# Side-chain replacements in a minibinder against acetylglutamate kinase

The target was an alphaproteobacterial protein annotated as acetylglutamate kinase, and the sequence used may represent a single domain.

Target sequence: MGNSLSMSDYGLPPGLNDIAALAERALHEIPLGQFPSIRELTIAVEDSPDDDMLAELGLSSPWELTGLYKGIPLDQRGIAEWGQEPDQVVLFREPILLEWIESGESLPDLVRTVLIHEIAHHFGFTDEQIEALEQKTRDGAARH

Starting binder, 64 residues: MPAPRRFKRLYDAAETPEEKREELAILGEKGAELATFLYGDDPEKFDDLIRRFQKAIDDKLAEL

Computed backbone of the complex, before any changes:
Amino acid sequence: MGNSLSMSDYGLPPGLNDIAALAERALHEIPLGQFPSIRELTIAVEDSPDDDMLAELGLSSPWELTGLYKGIPLDQRGIAEWGQEPDQVVLFREPILLEWIESGESLPDLVRTVLIHEIAHHFGFTDEQIEALEQKTRDGAARH
Amino acid sequence: MPAPRRFKRLYDAAETPEEKREELAILGEKGAELATFLYGDDPEKFDDLIRRFQKAIDDKLAEL
């Protein structure tokens, strides 16, 4: 039951495209209607946050950042909605895989959790609300 | 604010410096496993990842 995927069980390490595919699948499972004003959301995957990004966020180490939501702040949304580019979540492969080997959970579940957390934090959800959203997503896997 | 990671939650929840040091030791072990898995055949990327983990661990140790 707790048989985590060990890194020695893979023939190749999960690549950028593998993470991206998992994230796209997870995005289709997230009830985005619970989030105000998401019209379009794109996903990008990079190996690691760079030093400039960490400095802008006040972080000292790349393993602290598994993802980042990039979008127009909610307080500016009503001013510049037309011509607006899609929001984006960037996922960071190395921190995600670190979390994966530490936790032993499945990689698809981990990627879904990271994605939900980045979206929900951007919209000001509390940790309790995020946990509730994760539970509903698991319970509603059939989407009916 | 970034989503909380499992290691960060465990580290922040640890009540004593000794418990925090133990979490950092686990992070170091997992960082080495990750570096071997991802970059075992790429010495430059391997060394870079190890260096980044060592820096992060040293920074946290200095806070204790």
């Amino acid at each position: 039951m707790g048989n985590s995927l060990s890194m020695s069980d893979y023939g190749l390490p999960p690549g950028l495209n593998d993470i991206a595919a998992l994230a796209e699948r997870a995005l289709h499972e997230i009830p985005l209607g619970q989030f105000p004003s998401i019209r379009e959301l794109t996903i990008a995957v990079e190996d690691s946050p760079d030093d400039d990004m960490l400095a802008e966020l006040g972080l000292s180490s790349p393993w602290e950042l598994t993802g980042l939501y990039k979008g127009i702040p909610l307080d500016q949304r009503g001013i510049a909605e037309w011509g607006q580019e899609p929001d984006q979540v960037v996922l960071f492969r190395e921190p995600i895989l670190l979390e994966w080997i530490e936790s032993g959970e499945s990689l698809p579940d981990l990627v879904r959790t990271v994605l939900i957390h980045e979206i929900a934090h951007h919209f000001g959800f509390t940790d309790e609300q995020i946990e509730a959203l994760e539970q509903k997503t698991r319970d509603g896997a059939a989407r009916h | 604010m970034p989503a909380p990671r499992r290691f960060k939650r465990l580290y922040d929840a640890a009540e004593t410096p000794e418990e925090k040091r133990e979490e950092l030791a686990i992070l170091g072990e997992k960082g080495a496993e990750l570096a071997t898995f991802l970059y075992g055949d790429d010495p430059e990327k391997f060394d870079d990842l190890i260096r980044r983990f060592q820096k992060a661990i040293d920074d946290k140790l200095a806070e204790l």

The site on the target combined nonpolar helical residues, including Trp63, Leu97, Leu98 and Ile101, with the acidic Glu64, Glu94, Glu99, Glu102 and Glu118. Loops supplied Met7, Pro13, Pro14 and Leu65. The binder met this surface with an N-terminal loop and three helices.

Every complex described here was modelled, and every outcome was computed from those models rather than measured. Each round compared one replacement with the working design, the best variant up to that point.

## Round 1: L34R

Leu34, in the binder's second helix, lay against target Leu97 and Leu98. Replacing it with arginine gave a poorer predicted binder, and leucine was kept.

Arg34 still touched Leu98 and formed a salt bridge with target Glu102, but it left Leu97, and the binder shifted. The new charge pairing probably could not compensate for disturbing the fit among the leucines.

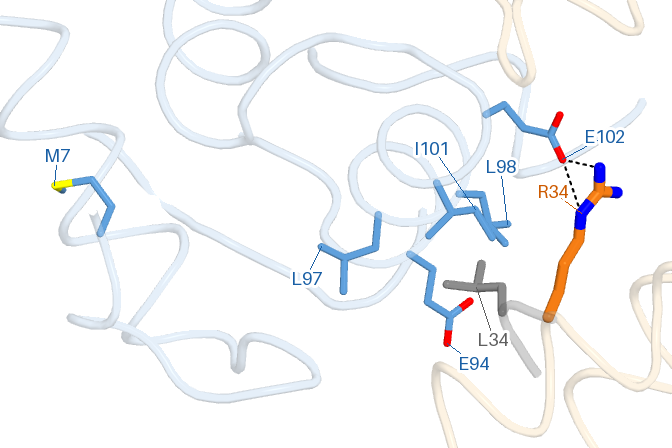
L34R beside target Leu97, Leu98 and Glu102, with the old side chain in gray, the new one in orange and target residues in blue. Each close-up shows one of several predicted models, with close polar atoms joined by dashes; the text follows the consensus of the predictions, so the two can differ.

## Round 2: A3G

Ala3, in the binder's N-terminal loop, touched target His117 and hydrogen-bonded through its backbone to Glu118. With glycine here, the design was predicted to bind more tightly, and A3G was carried forward.

The pose changed, and Gly3 made a backbone-to-backbone hydrogen bond with target Glu64. Binder Met1 now reached target Thr66 and His117, while binder Pro4 met Trp63. Removing the methyl group may have let the loop settle more favorably.

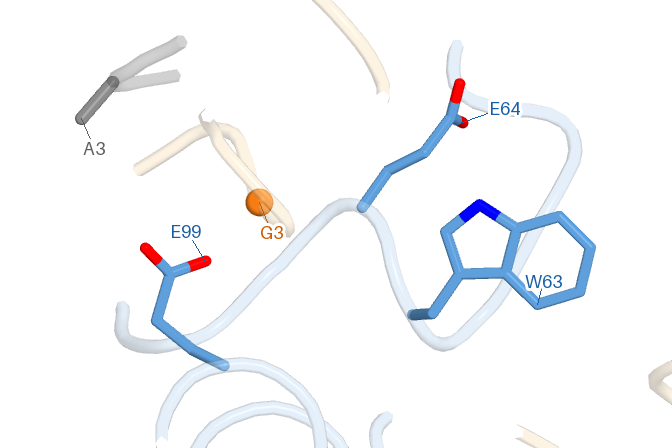
A3G near target Trp63, Glu64 and Glu99, with the old binder laid onto the new pose.

## Round 3: E33L

Leucine replaced Glu33, a second-helix residue that only grazed target Ile101. Predicted binding was essentially unchanged, so glutamate stayed. Leu33 made equally marginal contact, suggesting that a nonpolar side chain had little to cover from this position.

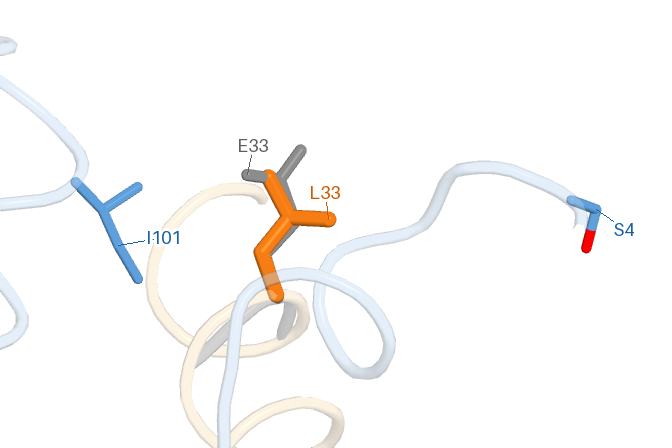
E33L with target Ser4 and Ile101.

## Round 4: P4E

Pro4 of the binder loop rested against target Trp63, Leu98 and Glu102. Glutamate in its place left the modelled interaction about as strong, and was not adopted.

Glu4 scarcely reached target Glu99 and His117. As the binder moved, its Met1 lost contacts while Arg5 and Arg6 gained others, so losses and gains may have balanced.

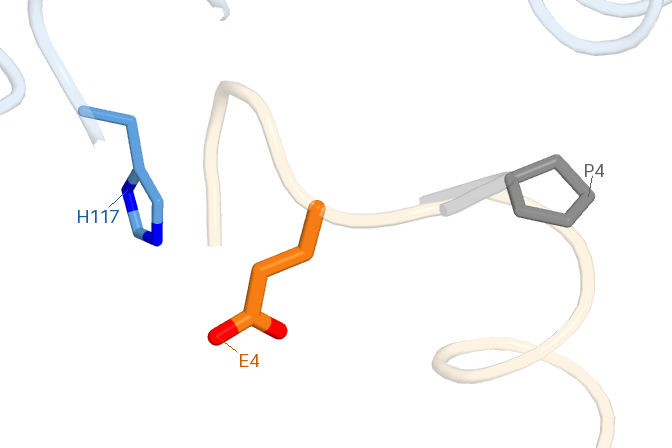
P4E near target His117, with the old binder superimposed on the new pose.

## Round 5: Y39M

Tyr39, in the second helix, hydrogen-bonded to target Arg93 and Glu94 and also lay against Glu94. Its replacement by methionine was predicted to impair binding, and tyrosine remained.

Met39 kept only a faint contact with Glu94, and the binder's N-terminal loop also lost contacts. Methionine has neither a hydroxyl group nor a rigid ring to position one, so the missing hydrogen bonds were a likely cause.

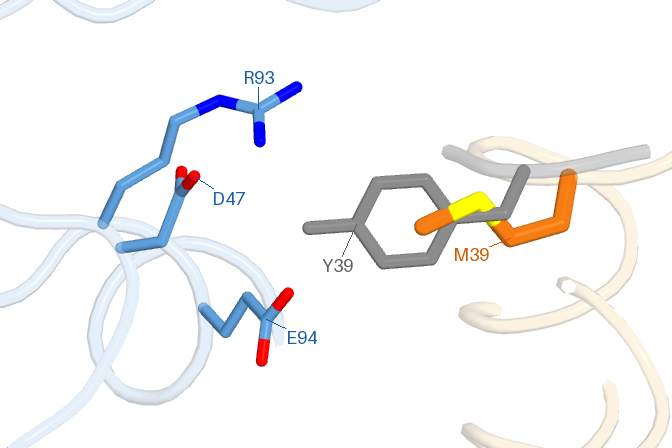
Y39M with target Asp47, Arg93 and Glu94.

## Round 6: M1N

The binder's Met1 touched target His117 and made backbone hydrogen bonds with Thr66 and Glu118. An asparagine variant was predicted to bind about equally well, and the working design stood.

Asn1 had no stable partner, and binder Pro4 lost its packing, but binder Arg5 and Lys8 came against target Glu64. The loop apparently had alternative arrangements of similar value.

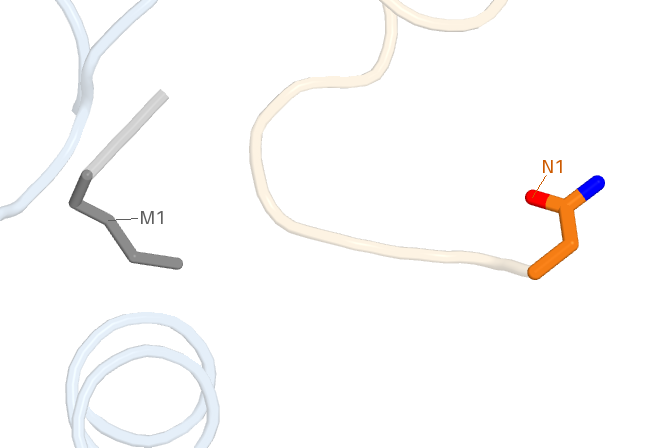
M1N, with the old binder laid onto the new pose and no target residue near enough to draw.

## Round 7: R5S

Arg5, in the binder loop, formed salt bridges with target Glu99 and Glu105, and also held Glu99 through packing and a backbone hydrogen bond. When serine replaced it, the modelled interaction got stronger, making A3G/R5S the working design.

In a shifted pose, Ser5 hydrogen-bonded to the backbone of target Trp63 and Glu64, paired its own backbone with that of Glu64, and lay against Glu64 and Leu65. Binder Pro2 settled onto target Leu57, Leu65 and Leu68, while binder Met1 let go. A short hydroxyl-bearing side chain probably allowed a close approach to the target backbone that outweighed the lost salt bridges.

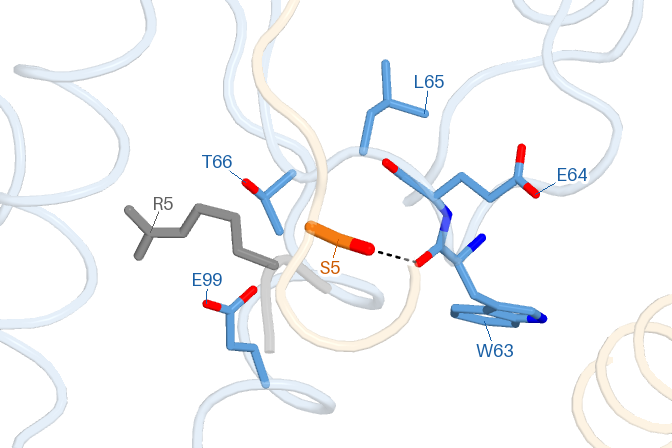
R5S among target Trp63, Glu64, Leu65 and Glu99, with the old binder superimposed on the new pose.

## Round 8: F53V

Phe53, in the binder's third helix, contacted target Trp63 and Leu98. Valine made no clear difference to predicted binding and was not retained.

Val53 kept Trp63 but fell short of Leu98, while binder Leu49 and Arg52 gained contacts. These may have offset the smaller side chain, and an aromatic ring seemed unnecessary here.

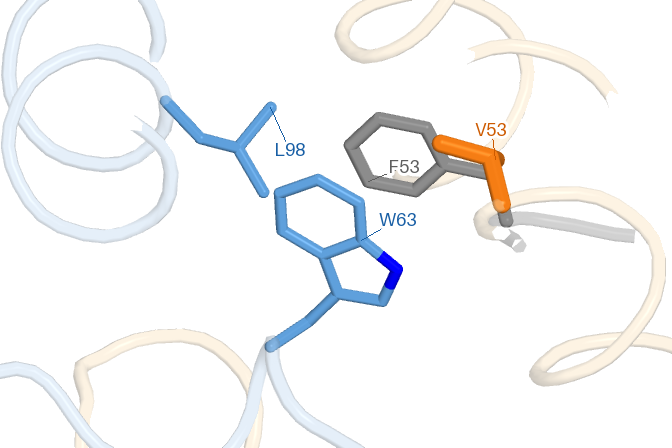
F53V with target Trp63 and Leu98.

## Round 9: R52Y

Arg52, also in the third helix, formed a salt bridge with target Glu94. The tyrosine variant was predicted to bind more weakly, so arginine was kept.

Tyr52 lay against target Trp63 instead. A neutral ring could not reproduce the charge pairing, and the added aromatic contact was apparently worth less.

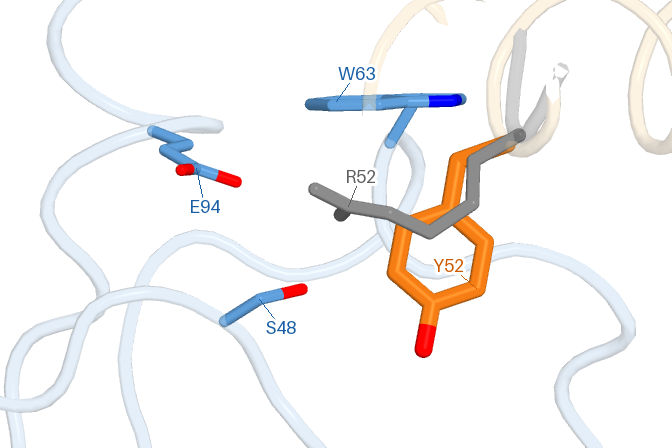
R52Y with target Ser48, Trp63 and Glu94.

## Round 10: K8R

Lys8, in the binder's first helix, leaned on target Glu64. Arginine gave a comparable predicted binder, and lysine stayed. Arg8 preserved the contact and added a salt bridge to Glu64, whose benefit may have been cancelled by the cost of displacing water from the charges.

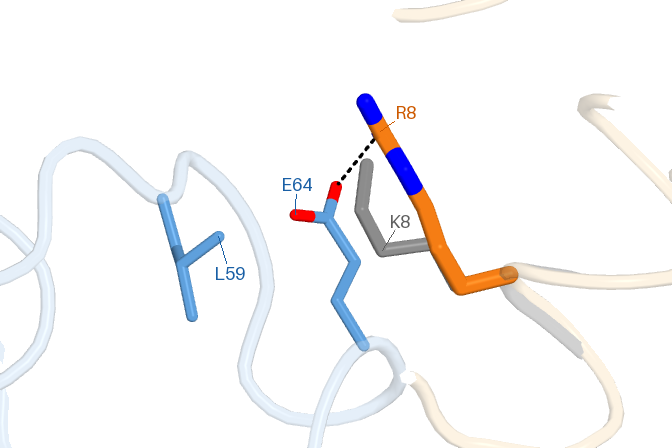
K8R with target Leu59 and Glu64.

## Round 11: G31L

Gly31, in the second helix, made only slight contact with target Leu98. With leucine there, the modelled interaction got weaker, and glycine was retained.

Leu31 engaged Leu98 no better. Elsewhere some contacts formed, but binder Ser5 lost its backbone pairing with target Glu64, and binder Leu38 left target Pro13. The added bulk may have disturbed the binder's seating, although the local contacts offered no explanation.

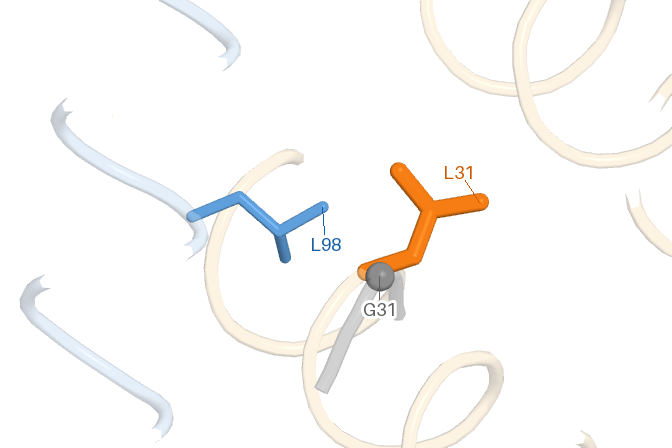
G31L beside target Leu98.

## Round 12: R9N

Asparagine replaced Arg9, a first-helix residue that just brushed target Glu99. Predicted binding held steady, and the working design was unchanged. Asn9 had no persistent target contact, suggesting that the original charge had contributed little.

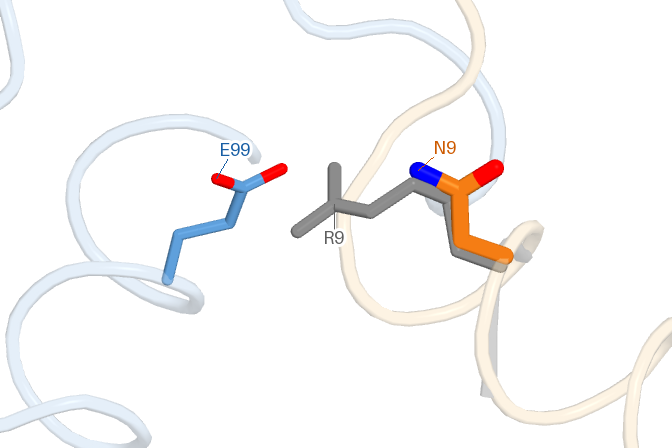
R9N beside target Glu99.

## Round 13: E33D

Binder Glu33, still at the fringe of target Ile101, was shortened to aspartate. The variant was predicted to bind about as tightly and was set aside.

Asp33 remained peripheral, although binder Leu34 gained contact with Ile101. Together with E33L, this suggested little preference for charge or length at this position.

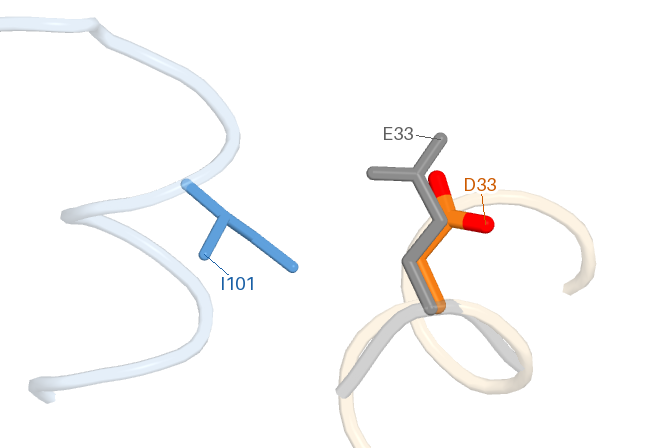
E33D beside target Ile101.

## Round 14: R6K

Arg6, in the first helix, touched target Glu99 and Ser103, formed a salt bridge with Glu102, and hydrogen-bonded through its backbone to Glu99. Lysine left predicted binding much the same, so arginine stayed.

Lys6 kept only the interactions with Glu99. The reach to Glu102 and Ser103 therefore seemed dispensable.

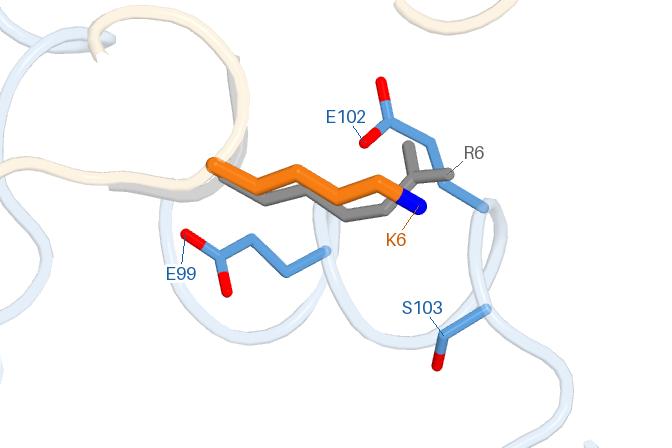
R6K with target Glu99, Glu102 and Ser103.

## Round 15: L38A

Leu38, in the second helix, lay against target Pro13, Arg93 and Leu97. Trimming it to alanine was predicted neither to improve nor to impair binding appreciably, and leucine was kept.

Ala38 hardly reached Pro13 and Arg93, but binder Glu33 and Leu34 closed onto target Ile101. That adjustment may have compensated for the lost packing.

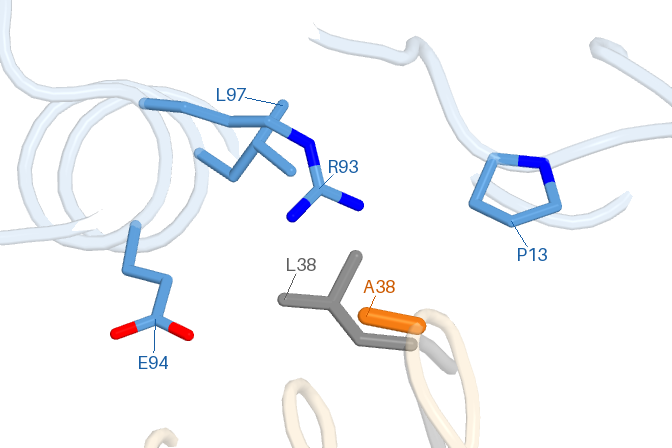
L38A with target Pro13, Arg93, Glu94 and Leu97.

## Round 16: K60R

Lys60, in the third helix, made a hydrogen bond with target Ser60 and a salt bridge with Glu64. With arginine the modelled interaction was similar in strength, and the replacement was not carried forward. Arg60 reproduced both interactions, so either basic residue appeared to serve.

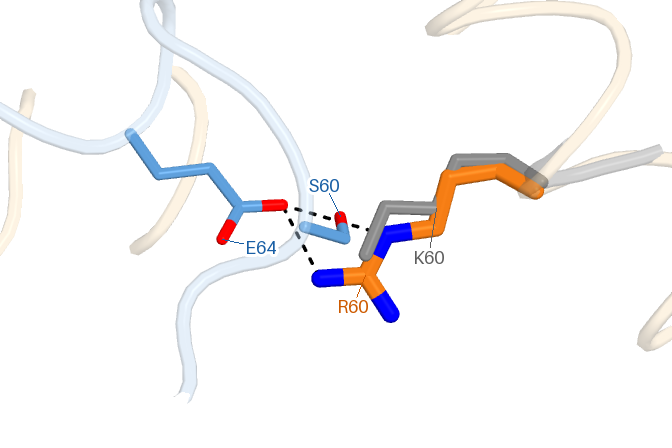
K60R with target Ser60 and Glu64.

## Round 17: G3S

In the working design, Gly3 hydrogen-bonded through its backbone to target Glu118. Serine yielded an equivalent predicted binder, and glycine remained.

Ser3 kept that bond and added one to the backbone of target His117. Glycine was thus not essential, at least with Ser5 present, and its earlier advantage over alanine may have depended on the loop's arrangement at that stage.

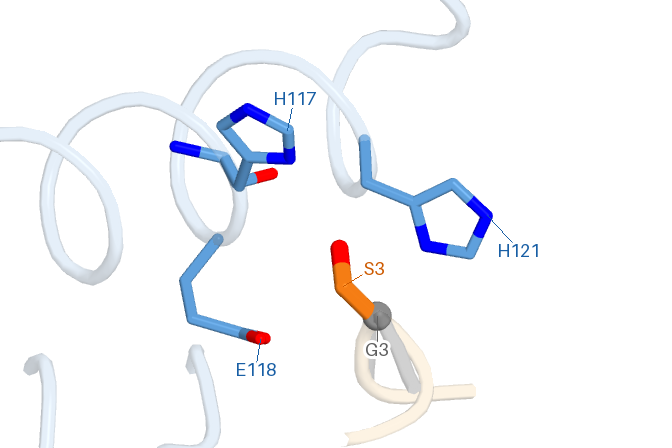
G3S with target His117, Glu118 and His121.

## The A3G/R5S design

The best design overall carried A3G/R5S and was a far better predicted binder than the starting sequence. Both replacements lay in the N-terminal loop, and the interface was modelled with confidence.

Final sequence: MPGPSRFKRLYDAAETPEEKREELAILGEKGAELATFLYGDDPEKFDDLIRRFQKAIDDKLAEL

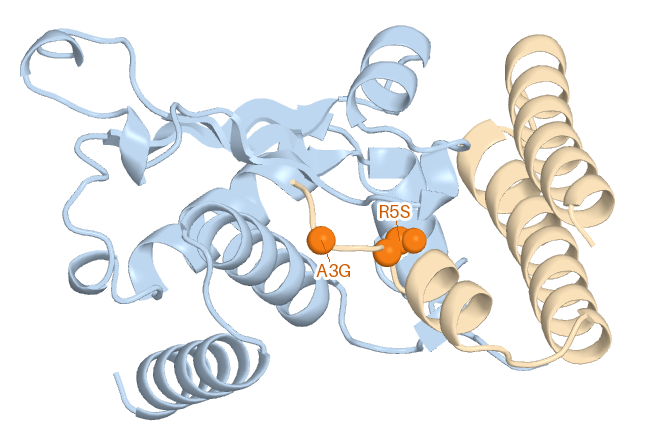
The whole final complex, with the target in pale blue, the binder in pale orange and the A3G/R5S replacements as orange spheres.

## What this target wants from a binder

The predictions favored a binder loop lying close against the target, with glycine or serine at position 3 and serine rather than arginine at position 5. This arrangement let Ser5 bond to the backbone of target Trp63 and Glu64, and placed binder Pro2 against a cluster of target leucines.

In the binder's helices, they favored leucine at position 34 for target Leu97 and Leu98, a hydrogen-bonding tyrosine at 39 for Arg93 and Glu94, and a positively charged arginine at 52 for Glu94. Binder Phe7, Leu27 and Leu49 covered target Trp63, and binder Phe37 met target Met7, Pro13, Pro14 and Trp100, although these positions were never varied. Binder positions 6, 8 and 60 accepted either lysine or arginine, 38 and 53 each tolerated a smaller nonpolar residue, and 1, 4, 9 and 33 were indifferent to the replacements tried.

The predictions argued against putting arginine on the leucine patch at position 34, introducing bulk at Gly31, or giving up the polar partners of target Glu94.